Redesigning a minibinder for an activator of Hsp90 ATPase homologue

The target is the Activator of Hsp90 ATPase homologue 1/2-like C-terminal domain-containing protein from Actinomycetes.

Target sequence: MDTRKQFTITREFAAPREAVWRAWTDPAIAAQWWHPHEVVTPPASVRIDLRVGGTYEYLMIAPDGSEYPTGGQYLEVDEPSRLRFSWADPGDTVEEAMLITIDLAELDGGRCAMTFHLQGVDEDRVSATSVSQGWAEAFEELDDALASAAGEAVAR

Starting minibinder: SEDEEIRMEIAMFEYYYRRVKQFVELSKESGGEDAEEYKEKARRKLRRAKYLFRYVERKYGKNPLFSEVETILRMIKRFLVDNGLVPESELQ

Folding the sequences together gives this model.
Amino acid sequence: MDTRKQFTITREFAAPREAVWRAWTDPAIAAQWWHPHEVVTPPASVRIDLRVGGTYEYLMIAPDGSEYPTGGQYLEVDEPSRLRFSWADPGDTVEEAMLITIDLAELDGGRCAMTFHLQGVDEDRVSATSVSQGWAEAFEELDDALASAAGEAVAR
Amino acid sequence: SEDEEIRMEIAMFEYYYRRVKQFVELSKESGGEDAEEYKEKARRKLRRAKYLFRYVERKYGKNPLFSEVETILRMIKRFLVDNGLVPESELQ
């Protein structure tokens, strides 16, 4: 099995940096994309206390109905350019979790560049290849959520 | 409150329906592999709606607002059947 201690995904989105920030931090928008393609996140399961030391949680539901509670703690909140947080099962310590760092940069034409970095806290902890694939799929769902939000705002 | 929770779930089904309509329209504006990809994206949204529906039914099935969830899922299914993306058996 191929495993990694850390990985980085870089993506450009056809949306302003502030919209991408909101997609990470607004529970209603996060519910639209915080999952791989064949997974759902009930909106009512998403809770976010967006502050350093605040916590967040959400539920992922697999096609067979299996439920995977997920969550973490915010370590850095520098709106709209940087977010750093742990990502684990509810109740895990920061030392047992993965650490995610998001950097957002404004691009020409109302676009946004995102750098997503994931690492284990423990030196012996590695992420499975499926974790990087799952996040890559989530970012395709993020494209969809950003396109829907832009269309909704124009229609108003 | 439970009503507030189920209303958030209803909003997700509305999102799915909106995206399904948009993907079908994109498929009609496209050709070849692009059109087939958009059709598959629309079908995936229906699958997600069905996964979420089972959860919402289990948790909120006795709430009067649950009928709105049922209605939207039926609208998604009808739309996809009418556009030839899924079989009529989906309406059963």

All structures and binding effects here are computed rather than measured.

After E9D+R18K+L52K, the binder is predicted to bind far more loosely. In the starting design, our first baseline, Glu9 hydrogen-bonds to the target's Ala44 backbone, Arg18 pairs with target Glu152, and Leu52 rests on target Val40 and Pro42. The mutant cannot be placed reliably. A charged lysine may suit that nonpolar patch poorly, but the changes cannot be separated.

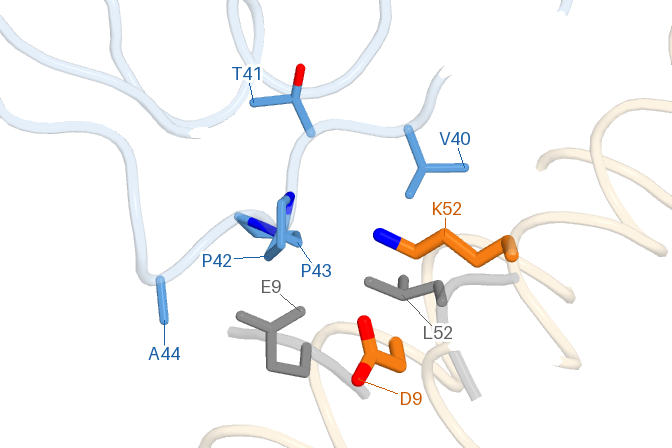
L52K and E9D near target Val40 through Ala44, with old side chains gray, new ones orange and target residues blue. These views use one predicted model apiece and draw its polar contacts as dashes; a bond that most other predictions lack is treated as absent in the text.

F23G is predicted to have little effect on binding. Glycine gives up the ring's contact with target Asp144, and binder Arg44 loses its salt bridge to target Glu38, so neither seems essential.

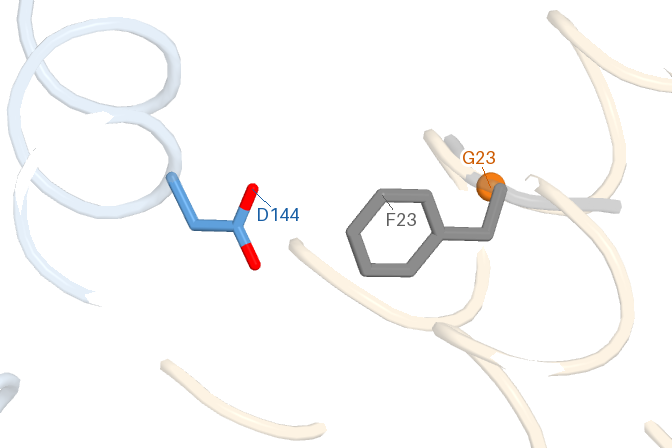
F23G beside target Asp144.

Here's what L52F does: it sharply lowers predicted affinity. The binder adopts a different pose, with Phe52 against target Ser130 and Val131 instead of Val40 and Pro42. The ring may fit the original site less comfortably than leucine.

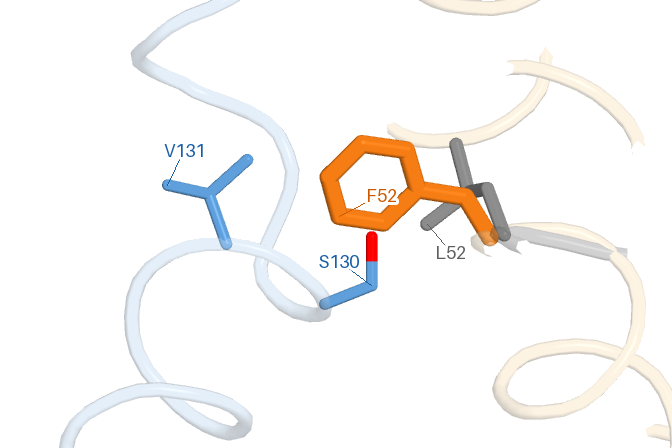
L52F near target Ser130 and Val131, with the old binder overlaid on the new pose.

For R18I+R47Q+R54F, the computed consequence is a loss of binding. The old arginines make salt bridges to target Glu152 and Glu38 and hydrogen bonds to target Ser148 and the Pro63 backbone. Without them the pose changes, and binder Phe54 settles among target Pro36, Val39, Met60, Ala62 and Tyr68. Those polar links may help orient the binder.

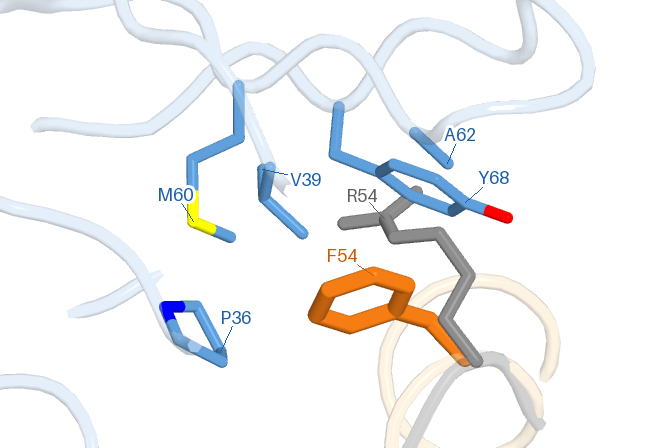
R54F among target Pro36, Val39, Met60, Ala62 and Tyr68, with the old binder overlaid on the new pose.

After F23L+L52F+R54N, binding is expected to be much looser. Binder positions 23 and 54 lose their hold on target Asp144 and Pro63, and Phe52 again lands on target Ser130 and Val131. Since L52F alone produces a similar shift, it may be enough to explain this one.

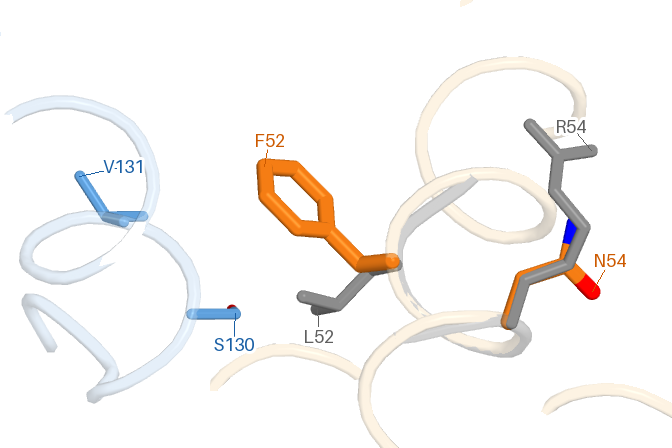
L52F and R54N with target Ser130 and Val131, the old binder overlaid on the new pose.

Y51M improves predicted binding. Tyrosine hydrogen-bonds to target Glu38 and lies against Glu38, Val40 and Pro63. Methionine gives up the hydrogen bond but keeps that packing and also reaches target Val39 and Ala62. A flexible, nonpolar chain probably follows this surface better than a rigid ring. This mutant becomes the baseline.

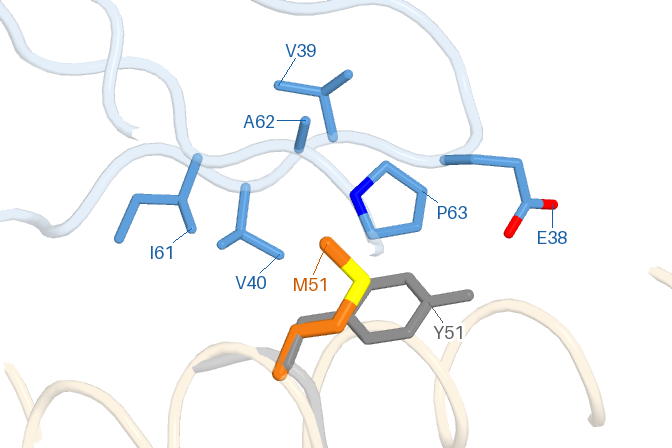
Y51M among target Glu38 through Val40 and Ile61 through Pro63.

Here's what E9Q+R47Y+L52K does: it greatly lowers expected affinity. The changes affect the binder's contacts with target Pro42 through Ala44 and remove the charge Arg47 offers target Glu38. No dependable pose emerges, as with the earlier mutant carrying Lys52.

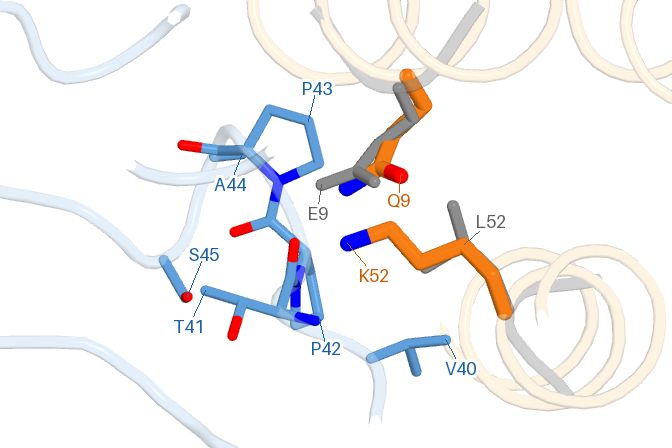
E9Q and L52K near target Val40 through Ser45, with the mutant overlaid on the baseline pose.

For M8E+E9Q+L52R, the modelled result is a large loss of binding. The baseline's Met8, Glu9 and Leu52 together cover target Pro42, Pro43 and Ala44. New charges beside this nonpolar stretch are a plausible problem, though the mutant's placement is too uncertain to tell.

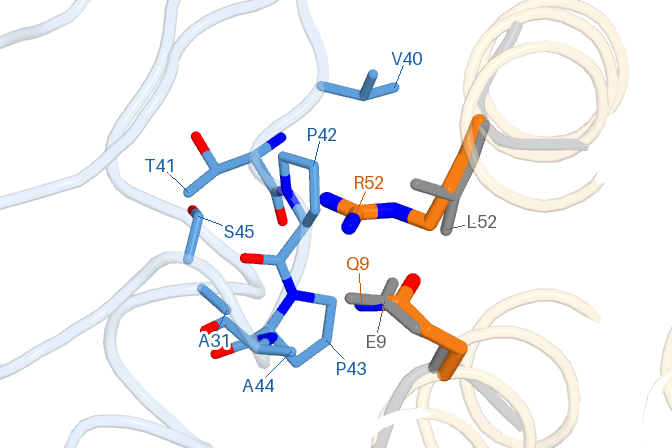
E9Q and L52R near target Ala31 and Val40 through Ser45, with the mutant overlaid on the baseline pose.

After F23Y+L52V+Y55A, the binder is predicted to hold on far more weakly. Baseline Leu52 and Tyr55 both touch target Pro42, and the tyrosine extends to target Leu59 and Ile61. Shrinking both may remove too much packing, but there is no trustworthy structure to confirm it.

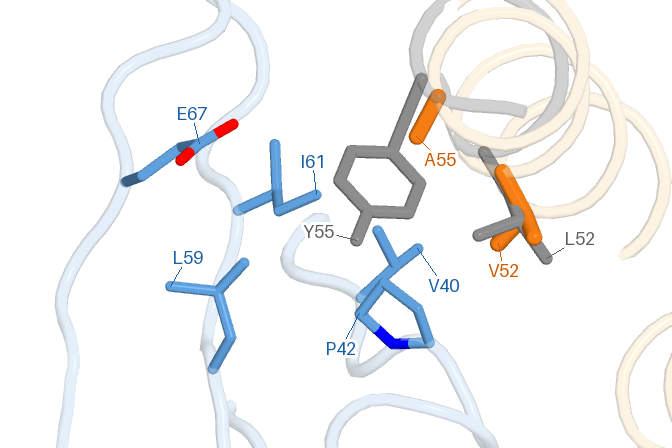
Y55A and L52V near target Val40, Pro42, Leu59 and Ile61.

E5R+L52F+Y55E greatly weakens predicted binding. Binder Arg5 still touches target Ala44, and Phe52 now lies along target Val40 through Pro43. Binder Glu55, however, loses the tyrosine's contacts with target Pro42 and Leu59 and sits near target Glu67, which probably repels it. Binder Glu9 also loses its hydrogen bond to the target backbone.

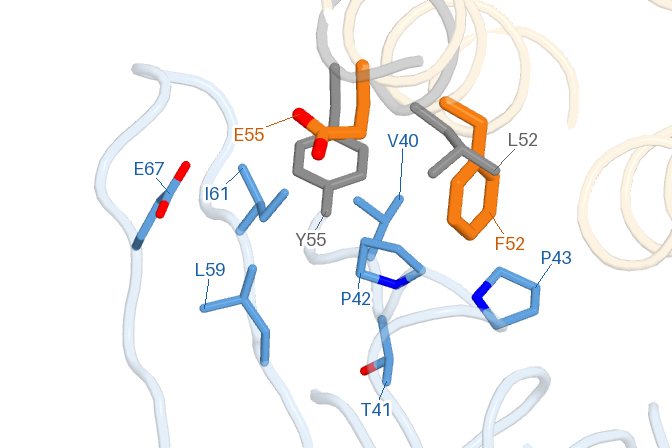
L52F and Y55E near target Val40 through Pro43, Leu59, Ile61 and Glu67.

Here's what M8A+M12Q+R19A does: it raises predicted affinity. In the binder's first helix, Gln12 keeps methionine's packing against target Gln32 and Pro43 and adds a hydrogen bond to the target's Ala31 backbone. Binder Ala8 only grazes methionine's former partners, target Pro43 and Ala44. The salt bridge from binder Arg19 to target Asp144 goes, but binder Lys41 takes it over. The new hydrogen bond may help, though no change is tested alone. All three enter the baseline.

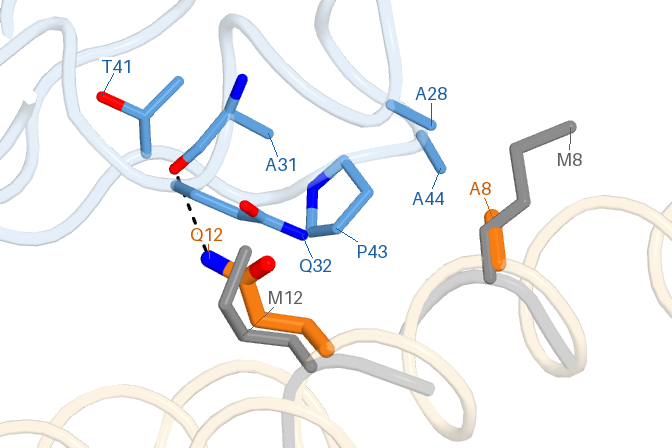
M12Q and M8A near target Ala31, Gln32, Pro43 and Ala44.

For Q12R+F23H+L52N, the expected consequence is a steep drop in binding. Binder Arg12 hydrogen-bonds to the target backbone at Thr41 instead of Ala31, and binder His23 bonds to target Asp144. Meanwhile binder Asn52 loses leucine's contact with target Pro42, and binder Glu9 loses both that proline and its bond to target Ala44. The new polar contacts apparently cannot make up the difference.

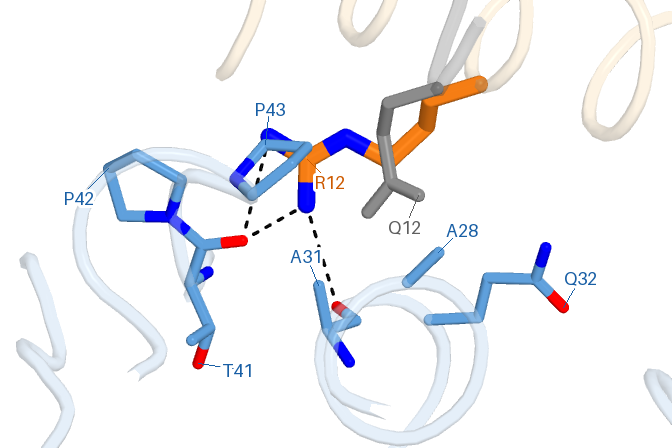
Q12R near target Ala31, Gln32, Thr41 and Pro43.

After A8Q+R48Q+M51V, the binder is predicted to bind more tightly. Its Gln8 rests on target Ala44. Binder Gln48 gives up arginine's salt bridge to target Glu141 but keeps the hydrogen bond to the target's Val39 backbone. Binder Val51 holds target Val40 and Pro63 while trading Glu38 and Ala62 for Ile61, and binder Leu52 regains target Val40. Shorter side chains may let the second helix sit more snugly. These changes join the baseline.

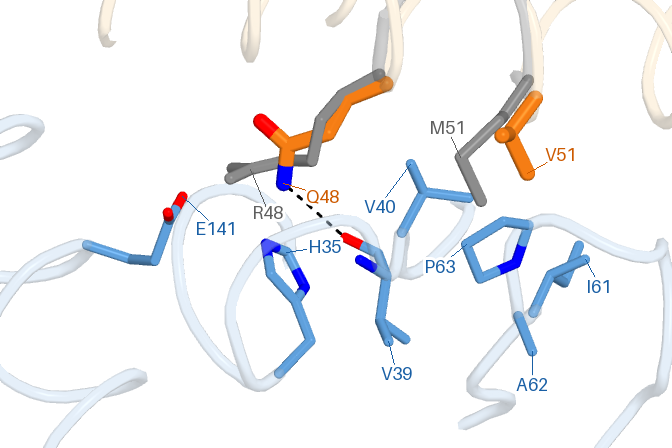
R48Q and M51V near target Val39, Val40, Ile61, Pro63 and Glu141.

Q8H+Y15L+L52W is predicted to weaken binding severely. Baseline Tyr15 spans target Gln32, Ala145 and Ser148, whereas leucine hardly reaches the surface. Binder His8 touches target Pro43 instead of Ala44. Binder Trp52 covers target Val40, Pro42 and Pro43, but neighbouring Val51 loses target Val40. Lost reach at 15 and crowding at 52 could both contribute.

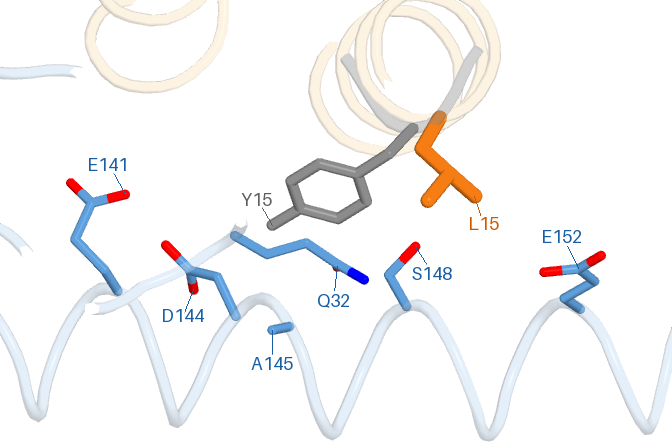
Y15L near target Gln32, Ala145, Ser148 and Glu152.

Here's what E5Q+E9A+L52A does: it leaves computed affinity about the same. Binder Gln5 stays on target Ala44, Ala9 loses glutamate's contacts, and Ala52 keeps target Val40 but not Pro42. Elsewhere, binder Gln8 picks up target Pro43, and binder Gln12 moves its hydrogen bond to the target's Thr41 backbone. These adjustments may compensate, but the contacts do not fully explain the tolerance. The baseline stays.

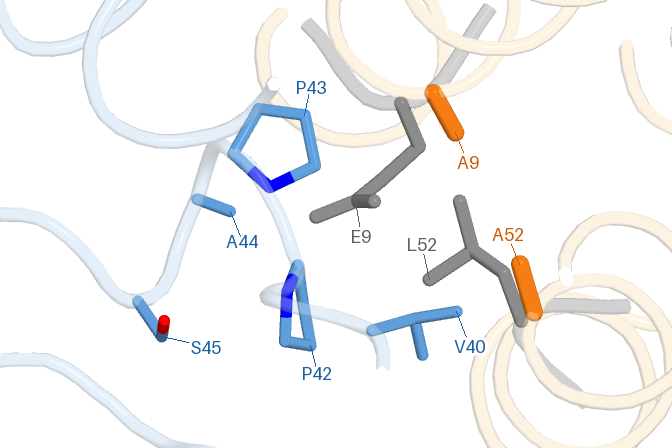
E9A and L52A near target Val40 and Pro42 through Ser45.

For Q8I, the prediction is no real difference in binding. Isoleucine keeps glutamine's contact with target Ala44 and adds Pro43. Extra nonpolar contact here seems to bring little, and the change is not kept.

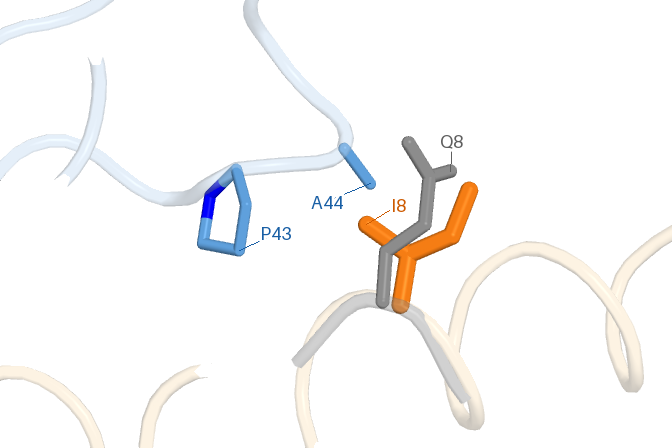
Q8I beside target Pro43 and Ala44.

The best design is the baseline set by A8Q+R48Q+M51V. It differs from the start by M8Q+M12Q+R19A+R48Q+Y51V and is predicted to bind far better, with a confidently modelled interface.

Final sequence: SEDEEIRQEIAQFEYYYRAVKQFVELSKESGGEDAEEYKEKARRKLRQAKVLFRYVERKYGKNPLFSEVETILRMIKRFLVDNGLVPESELQ

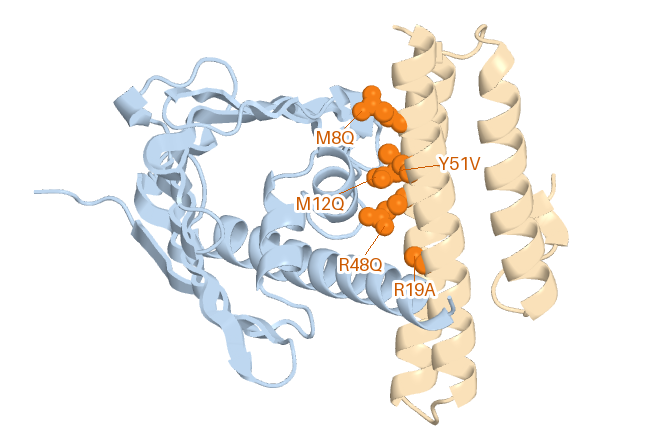
The final complex, with the target pale blue, the binder pale orange and side chains that differ from the start as orange spheres.

The predictions favor a binder whose second helix lays nonpolar side chains across target Val40, Pro42, Leu59, Ile61 and Pro63. On the binder, that means methionine or valine at 51, leucine at 52 and tyrosine at 55. Alanine is tolerated at 52 in one combination, but every mutant with a charged, polar or aromatic residue there fares much worse, as does the one combining valine with F23Y+Y55A. Only phenylalanine is tested there alone.

Around this core, the favored design uses Gln12 and Gln48 to hydrogen-bond to the target backbone at Ala31 and Val39, and keeps Tyr15 against target Gln32, Ala145 and Ser148. Its arginines and lysines meet target Glu38, Glu67, Glu141, Asp144 and Glu152, although the original Arg19 and Arg48 are dispensable. Binder positions 8 and 23 appear more forgiving. The predictions argue against bulk or charge at 52, a small or acidic residue at 55, and replacing Arg18, Arg47 and Arg54 together.